The starting design is a nanobody that sits against the helices of its target, a LOB domain-containing protein from Pentapetalae. All three binding loops (CDR1, CDR2 and CDR3) and part of the framework touch the target. Every structure and outcome here is computed, and none has been confirmed by experiment.

Target sequence: MAAGAGSPCGACKFLRRKCASDCIFAPYFCSEQGPARFAAIHKVFGASNVSKLLLHLPVHDRCEAVVTIAYEAQARIRDPVYGCVAHIFALQQQGIVRGANFST

Starting design: QVQLVESGGGLVQAGGSLRLSCAASGSDFTILGSGWYRQAPGKQRELVATIRKNGILNYADSVKGRFTISRDNAKNTVYLQMNSLKPEDTAVYYCRHLASGGPDLDIYWGQGTQVTVSS

Predicted complex (target, then binder):
């Protein structure tokens, strides 16, 4: 707690910004691995989407959500084919890409 | 657009069992995790059980050993088996899916199903 005065959490350290006392990321990215985990999440989802997600979750669900999205981000980075398929599904949901069939 | 269909709630005697299910419709998203939450009158909504895409489970201490979360990925359905029910389990139960398509992250909540456990 006291170490947070002028000491950014892993997310703010990655973003190179000052970490406010009410930082939405601070409780979930303070570990030694925090910057690396945030880097993966940021690459795949972006900080804005993560912030929006956390703000719409009950506080006690946020930790589970962060671990969940970190695992997904790392999976997409390790397997670019998987990541590409997930993106195509998003475009189909929005009606941008029509008629694609990915049955296996 | 994801739509959730909850079922399985109702009235049961203490010591009884209920099975809740929550089916998500749609095919253009990946479910990253699913869970059940509950809210008793005058209390805050609380986590009951969650299951991540990779199979990791999490339970509230108050339900461990009595409740089991499971899923059927082919049906995009999550289940909550509730055994040894107590009057303290009386609440509205909500399912929640965390879903992703591309960079988007979305949360879907069910409308809730009432579970009433009589003594």
């Amino acid at each position: 707690m006291a170490a947070g005065a002028g000491s950014p959490c892993g997310a703010c350290k990655f973003l190179r910004r000052k970490c406010a006392s009410d930082c939405i990321f601070a409780p979930y990215f303070c570990s030694e691995q925090g910057p690396a985990r945030f880097a993966a999440i940021h690459k795949v989802f972006g900080a804005s989407n993560v912030s929006k997600l956390l703000l719409h979750l009950p506080v006690h669900d946020r930790c589970e959500a962060v671990v969940t999205i970190a695992y997904e981000a790392q999976a997409r980075i390790r397997d670019p084919v998987y990541g590409c398929v997930a993106h195509i599904f998003a475009l189909q949901q929005q009606g941008i890409v029509r008629g694609a069939n990915f049955s296996t | 657009q994801v739509q959730l269909v909850e079922s399985g709630g109702g009235l049961v005697q203490a010591g009884g069992s209920l099975r809740l299910s929550c089916a998500a419709s749609g095919s253009d998203f990946t479910i990253l995790g699913s869970g059940w939450y509950r809210q008793a009158p005058g209390k805050q909504r609380e986590l009951v059980a969650t299951i991540r895409k990779n199979g990791i489970l999490n339970y509230a201490d108050s339900v461990k050993g009595r409740f089991t979360i499971s899923r059927d990925n082919a049906k995009n359905t999550v289940y909550l088996q509730m055994n040894s029910l107590k009057p303290e389990d009386t609440a509205v139960y909500y399912c929640r899916h965390l879903a992703s398509g591309g960079p988007d992250l979305d949360i879907y909540w069910g409308q809730g199903t009432q579970v009433t456990v009589s003594s």

Residues are numbered sequentially along each chain, not by an antibody scheme. Mutations are always in the binder, and each candidate is built from and compared with the running best, initially the starting design.

## Candidate 1

D28I changes a CDR1 aspartate resting on target Phe89, Gln92 and Gln93. N54D changes a CDR2 asparagine against target Tyr71, and I107L a CDR3 isoleucine against target Leu53, His56 and Leu57. Is predicted binding enhanced?

Result: No, it is greatly diminished. No reliable pose emerges, so there are no new contacts to explain why.

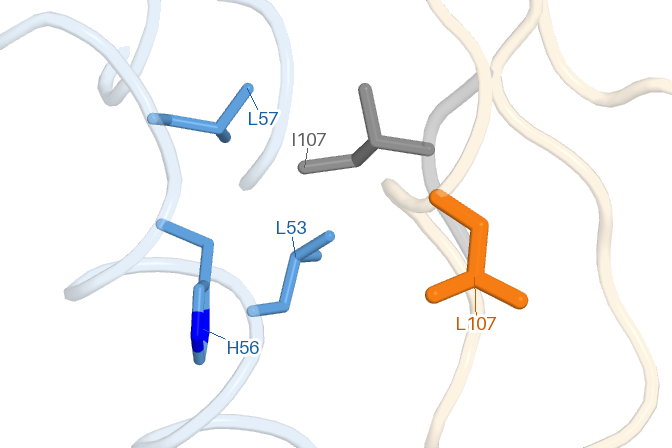
I107L is overlaid on the earlier pose near target Leu53, His56 and Leu57, with the old side chain gray, the new one orange and target residues blue. Each close-up shows one of several predicted models, with close polar atoms joined by dashes; the discussion ignores those that don't recur across predictions.

## Candidate 2

K53E replaces a CDR2 lysine that forms a salt bridge with target Glu72 and hydrogen-bonds to Tyr82. In CDR3, G102N alters a glycine whose backbone bonds to target Arg76 and Ala86, and L105S a leucine nestled among target Phe45, Val50, Leu53 and Ile69. True or false: these mutations weaken predicted binding.

Result: True, severely, and the pose is uncertain. Glutamate may repel target Glu72, and serine is probably too small and polar for the hydrophobic patch.

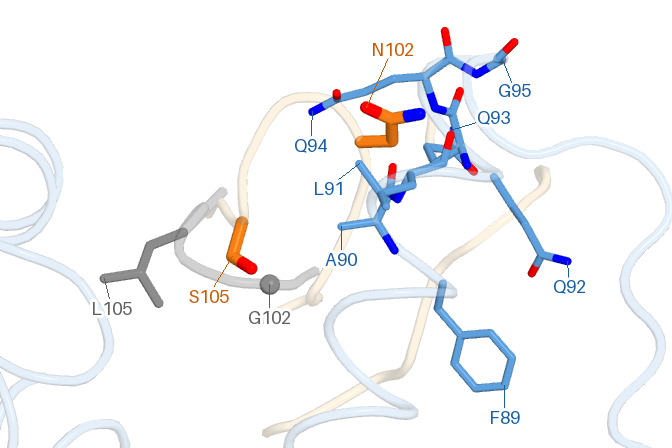
L105S and G102N are overlaid on the earlier pose beside target Phe89 through Gly95.

## Candidate 3

R96E, S100F and G102W all fall in CDR3. Binder Arg96 pairs with target Asp61, while Ser100 and the Gly102 backbone hydrogen-bond to target Arg76. How well does this candidate bind?

Result: Probably far less well, with no dependable pose. Glutamate would face a like charge, and the bulky rings may crowd the loop.

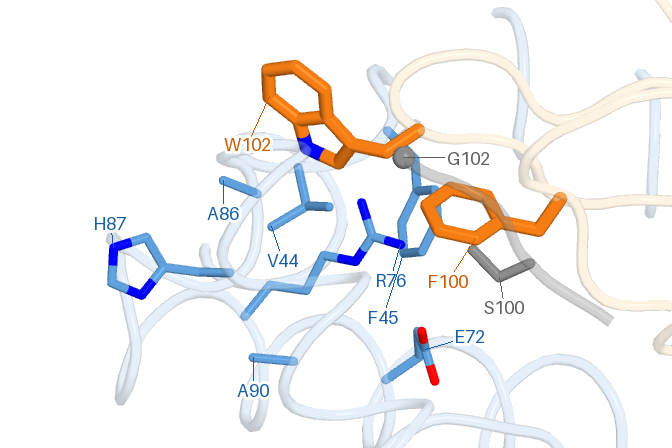
G102W and S100F appear with target residues including Phe45, Arg76 and Ala86.

## Candidate 4

N54W enlarges the residue against target Tyr71, R96Y replaces the partner of target Asp61, and G101Y changes a glycine that grazes target Ala86 and Ala90. Would these be worth keeping?

Result: No, predicted binding declines sharply, and the binder cannot be placed with confidence. Tyrosine, like glutamate before it, lacks the positive charge of binder Arg96, though added bulk could also be responsible.

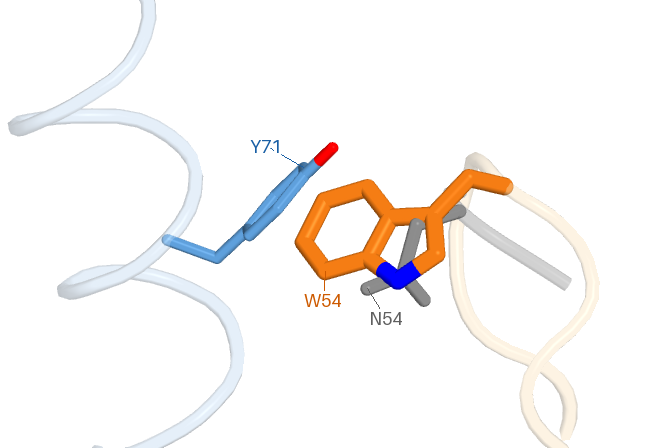
N54W is overlaid on the earlier pose next to target Tyr71.

## Candidate 5

D28T alters the aspartate on target Phe89. L98S replaces a CDR3 leucine against target Leu53, Ala65 and Thr68, and I107T the isoleucine that also meets target Leu53. Is predicted binding worse or better?

Result: Much worse, with no trustworthy pose. Small hydroxyl side chains probably cover the nonpolar surface around target Leu53 poorly.

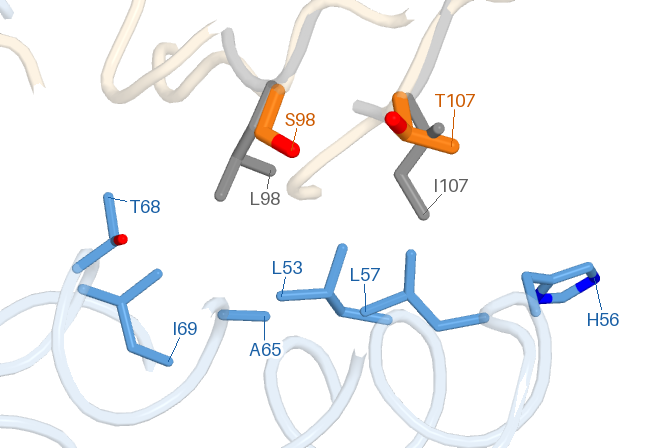
L98S and I107T are overlaid on the earlier pose near target Leu53, His56, Leu57 and Thr68.

## Candidate 6

D28V changes the residue on target Phe89, and G101R the glycine near target Ala86 and Ala90. P103S replaces a CDR3 proline whose backbone bonds to target Asn49. Where does this candidate land relative to the running best?

Result: On par in the prediction, and it is not carried forward. Binder Val28 still meets target Phe89, Arg101 only brushes target Ala90, and Ser103 keeps the backbone bond, although binder Gly102 loses its bond to target Ala86. These positions seem to allow some variation.

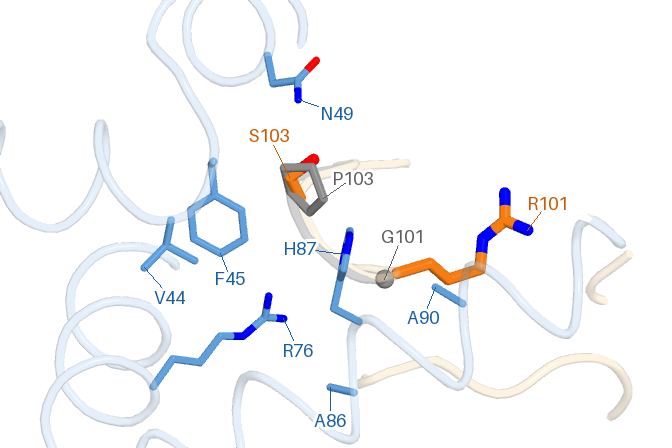
P103S and G101R appear with target residues including Phe45, Asn49 and Ala90.

## Candidate 7

R52F replaces a CDR2 arginine that forms a salt bridge with target Glu64 and leans on Val67. N54M changes the contact with target Tyr71, and G102N the glycine bonded to target Arg76 and Ala86. Is predicted binding enhanced?

Result: No, it is diminished. Binder Phe52 lies against target Glu64, Ala65 and Thr68, and Met54 against target Val67 and Tyr71. However, binder Asn102 loses the glycine's bonds, and the hydrogen bonds from binder Thr50 to target Glu64 and binder Lys53 to target Tyr82 disappear. The new packing apparently cannot offset these losses.

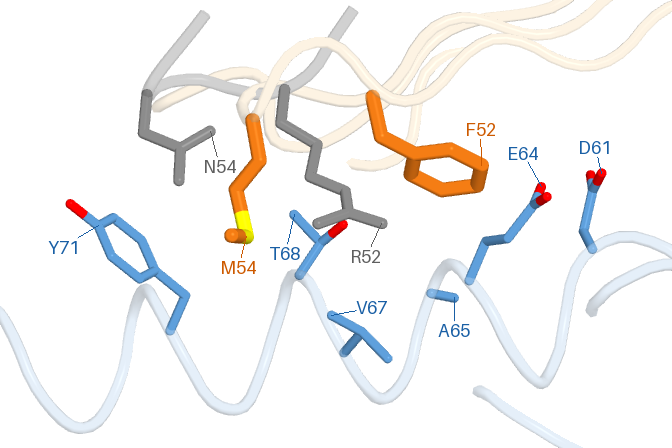
R52F and N54M appear with target residues including Glu64, Val67, Thr68 and Tyr71.

## Candidate 8

D28F puts a ring at the contact with target Phe89, R52K shortens the partner of target Glu64, and K53W replaces the partner of target Glu72 and Tyr82. True or false: predicted binding weakens.

Result: True, by a wide margin, and no pose is convincing. Losing the positive charge of binder Lys53 is a plausible cause shared with candidate 2.

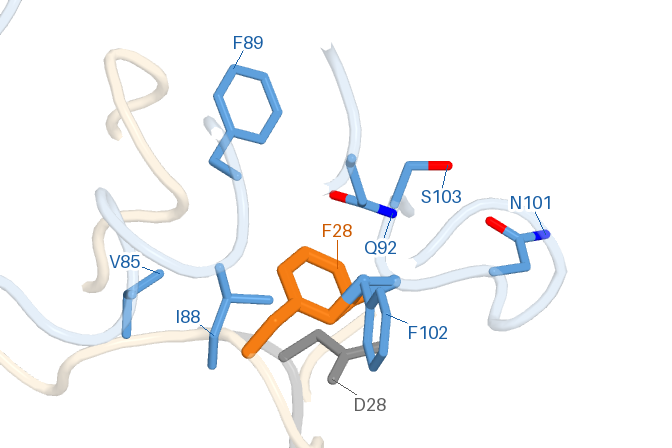
D28F appears with target residues including Val85, Ile88, Phe89 and Gln92.

## Candidate 9

D28M and R52M place methionines at the contacts with target Phe89 and Glu64. L105T changes the leucine among target Phe45, Val50, Leu53 and Ile69. How well does the binder bind now?

Result: Probably far less well, and its placement is unresolved. Threonine, like serine, may be too short and polar to stand in for binder Leu105.

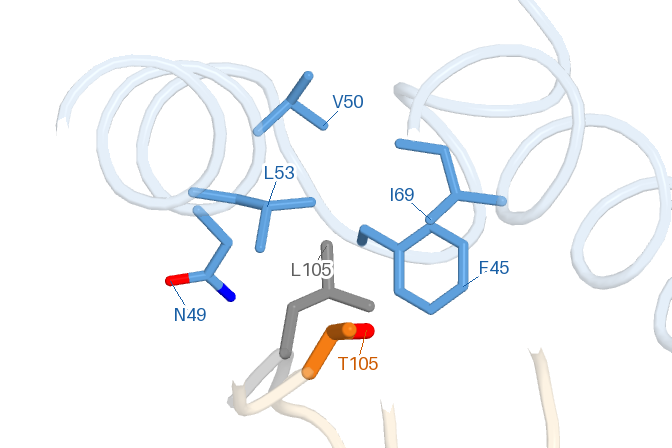
L105T is overlaid on the earlier pose among target Phe45, Asn49, Val50, Leu53 and Ile69.

## Candidate 10

D28H alters the contact with target Phe89, N58L a CDR2 asparagine just reaching target Glu64, and L98T the leucine on target Leu53, Ala65 and Thr68. Would these be worth adopting?

Result: No, predicted binding falls steeply, without a credible pose. As in candidate 5, a small polar residue at binder position 98 may leave nonpolar surface uncovered.

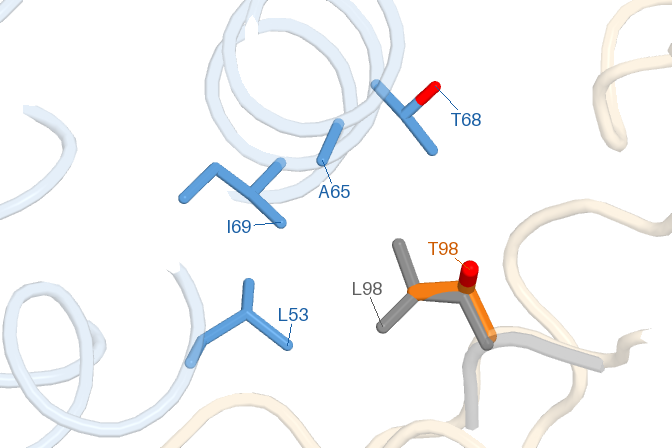
L98T is overlaid on the earlier pose near target Leu53, Ala65, Thr68 and Ile69.

## Candidate 11

D28I, N54D and P103S change the residues touching target Phe89, Tyr71 and Asn49, respectively. Is predicted binding worse or better?

Result: Better, and all three mutations enter the running best. Binder Ile28 only skims target Phe89, but neighboring Phe29 now settles on target Tyr82, Val85 and Ala86. Binder Asp54 stays against target Tyr71, while Ser103 keeps the backbone bond and adds contact with target Phe45.

The added packing plausibly outweighs losing the hydrogen bond from binder Tyr37 to target Asp61 and the salt bridge from binder Arg52 to target Glu64. Candidate 1 also carried D28I and N54D, and candidate 6 carried P103S, so the combination seems to matter.

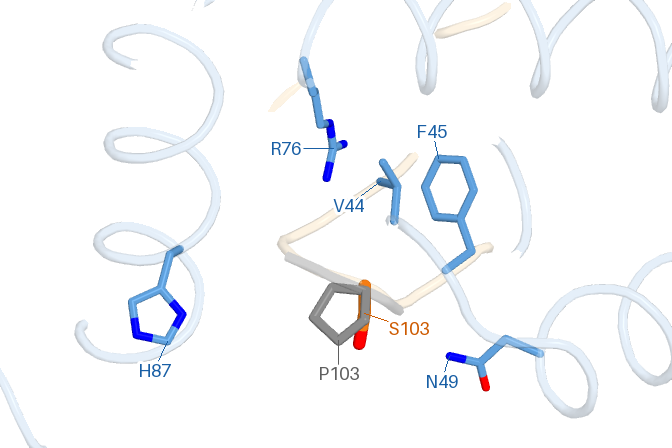
P103S appears with target Val44, Phe45, Asn49, Arg76 and His87.

## Candidate 12

G33A changes a CDR1 glycine grazing target Thr68, and L57I a CDR2 leucine with no consistent target contact. I107L reshapes the side chain on target Leu53, His56 and Leu57. Where does this candidate land?

Result: Above the running best in the prediction, so all three are carried forward. The mutated positions keep their contacts. Binder Asn58 gains a hydrogen bond to target Glu64, while binder Leu98 loses touch with target Ala65 and Thr68. These shifts do not clearly explain the gain. Every mutation from candidate 1 is now present, showing how much context counts.

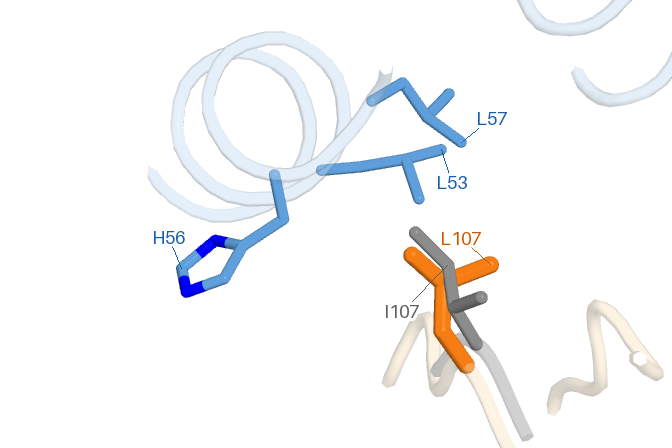
I107L appears with target Leu53, His56 and Leu57.

## Candidate 13

T30R, G101D and D104T change residues with only glancing contacts: binder Thr30 near target Glu72, Arg76 and Tyr82, Gly101 near target Arg76 and Ala90, and Asp104 near target Phe45 and Asn49. Is predicted binding enhanced?

Result: No, it is greatly diminished. Binder Arg30 forms a salt bridge with target Glu72 and bonds to Tyr82, but approaches the like-charged target Arg76. Binder Phe29 loses target Tyr82 and Val85, while Asp101 and Thr104 remain peripheral. Repulsion and lost packing may outweigh the new bonds.

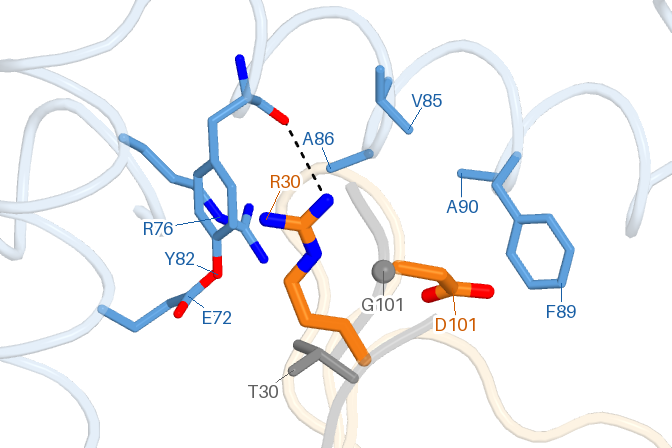
T30R and G101D appear with target residues including Glu72, Arg76, Tyr82 and Ala90.

## Candidate 14

S100T and G102K alter the residues bonded to target Arg76, and L105H the leucine in the patch around target Phe45 and Leu53. True or false: predicted binding weakens.

Result: True, drastically, and no firm pose is found. Histidine may be too polar for the patch, and any side chain at binder position 102 may disturb the loop's backbone bonds.

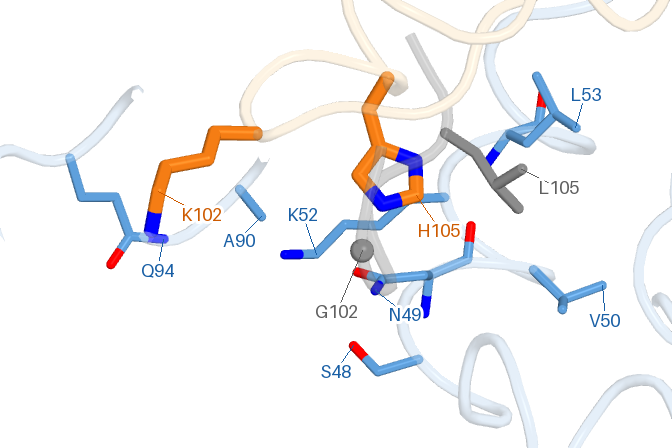
L105H and G102K are overlaid on the earlier pose near target residues including Asn49, Val50 and Leu53.

## Candidate 15

T30V changes the threonine near target Glu72, D54N restores asparagine against target Tyr71, and L105S replaces the leucine beside target Phe45 and Leu53. How well does this candidate bind?

Result: Probably far less well, with the pose in doubt. Losing binder Leu105 is again a likely cause, though it is never tested alone.

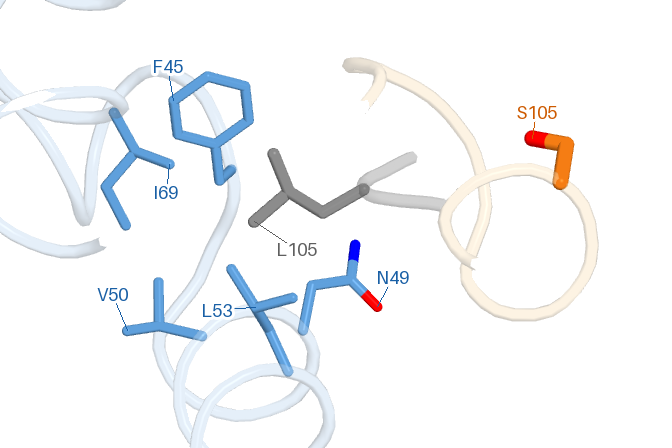
L105S is overlaid on the earlier pose among target Phe45, Asn49, Val50, Leu53 and Ile69.

## Candidate 16

S27A changes a CDR1 serine on target Phe89. R52A and N58D replace residues that, respectively, rest against and hydrogen-bond to target Glu64. Would these be worth keeping?

Result: No, predicted binding drops heavily. The binder shifts, its Ala27 only brushes target Gln93, and Ala52 and Asp58 make no lasting contact. Binder Arg96 also loses its salt bridge to target Asp61. Removing a positive charge and adding a negative one probably suits this acidic stretch poorly.

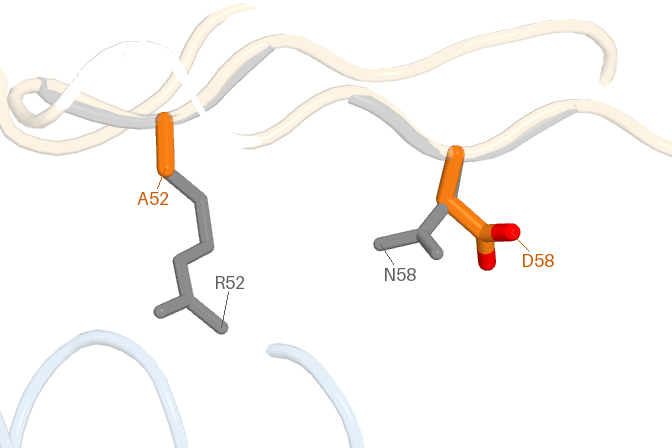
R52A and N58D appear with the old binder overlaid on the new pose and no target residue close enough to draw.

## Candidate 17

N58L and S100A replace side chains that hydrogen-bond to target Glu64 and Arg76, respectively, and G101S alters the glycine near target Ala90. Is predicted binding worse or better?

Result: Much worse. All three new residues make only faint contact, and binder Ser27, Phe29 and Arg52 lose some packing. Leucine and alanine side chains cannot hydrogen-bond, which probably contributes.

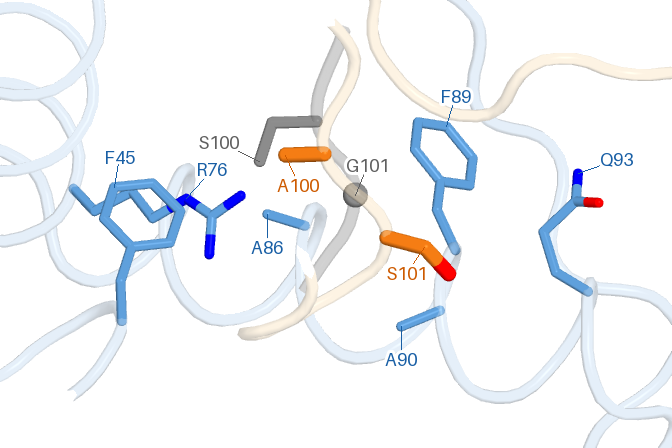
G101S and S100A appear with target residues including Phe45, Arg76, Ala90 and Gln93.

## Candidate 18

F29S replaces the ring on target Tyr82, Val85, Ala86 and Phe89. T30N and D104R change residues lightly touching target Glu72 and Asn49, respectively. Where does this candidate land?

Result: Below the running best in the prediction. Binder Ser29 hydrogen-bonds to target Phe89 and Gln93, Asn30 bonds to target Glu72, and Arg104 stays peripheral. These bonds seemingly cannot replace the ring's broad packing and the salt bridge from binder Arg96 to target Asp61, which also disappears.

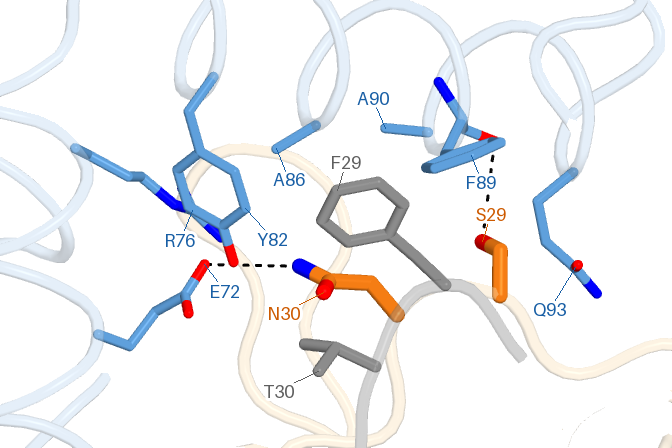
F29S and T30N appear with target residues including Glu72, Tyr82, Phe89 and Gln93.

## Candidate 19

T30V alters the threonine near target Glu72, N58D the asparagine bonded to target Glu64, and S103D the serine against target Phe45 and Asn49. Is predicted binding enhanced?

Result: No, it is greatly diminished, and no pose can be trusted. The new aspartates may sit badly beside the target's negative Glu64 and nonpolar Phe45.

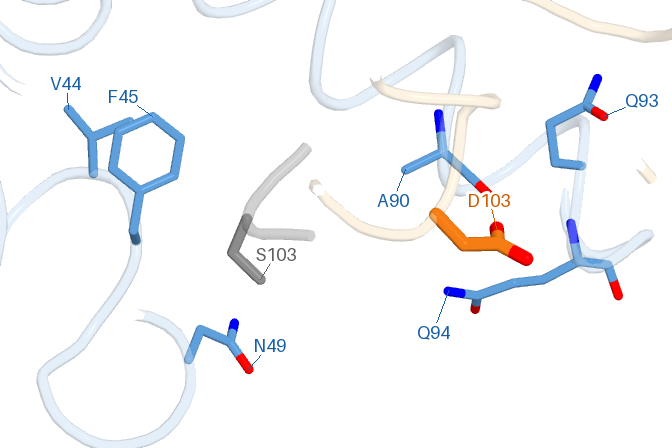
S103D is overlaid on the earlier pose near target residues including Val44, Phe45 and Asn49.

## The final design and what the target wants

Candidate 12 is the overall best, carrying D28I, G33A, N54D, L57I, P103S and I107L. It is predicted to bind far better than the starting design, and its interface is modelled with confidence.

Final design: QVQLVESGGGLVQAGGSLRLSCAASGSIFTILASGWYRQAPGKQRELVATIRKDGIINYADSVKGRFTISRDNAKNTVYLQMNSLKPEDTAVYYCRHLASGGSDLDLYWGQGTQVTVSS

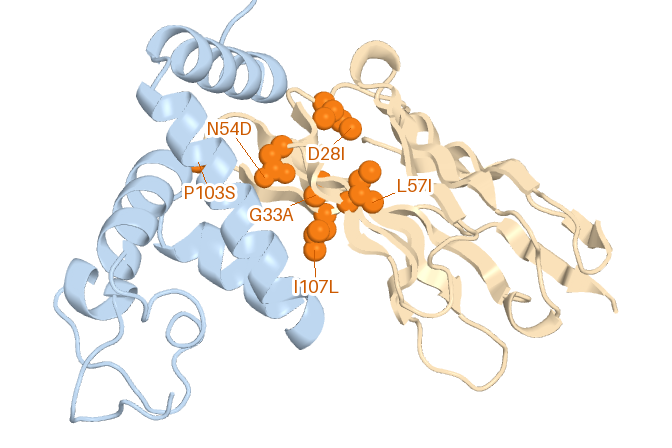
The final complex shows the target in pale blue, the binder in pale orange and side chains that differ from the start as orange spheres.

Because mutations always come in groups, the preferences at each position are inferred. The predictions favor hydrophobic side chains at binder positions 98, 105 and 107, all leucine in the final design, covering target Leu53 and its neighbors. They also favor binder Phe29 across target Tyr82, Val85, Ala86 and Phe89.

Around these patches, they favor positive charges at binder Arg96 and Lys53, facing target Asp61 and Glu72, with binder Thr50, Arg52 and Asn58 attending target Glu64. In CDR3 they favor small residues: binder Ser100 and Gly102 bonding to target Arg76, and Ser103 against target Phe45 and Asn49.

The predictions disfavor polar replacements in the hydrophobic patches, negative charges facing the target's acidic residues, any tested side chain at binder position 102, and new polar bonds gained at the expense of Phe29's packing.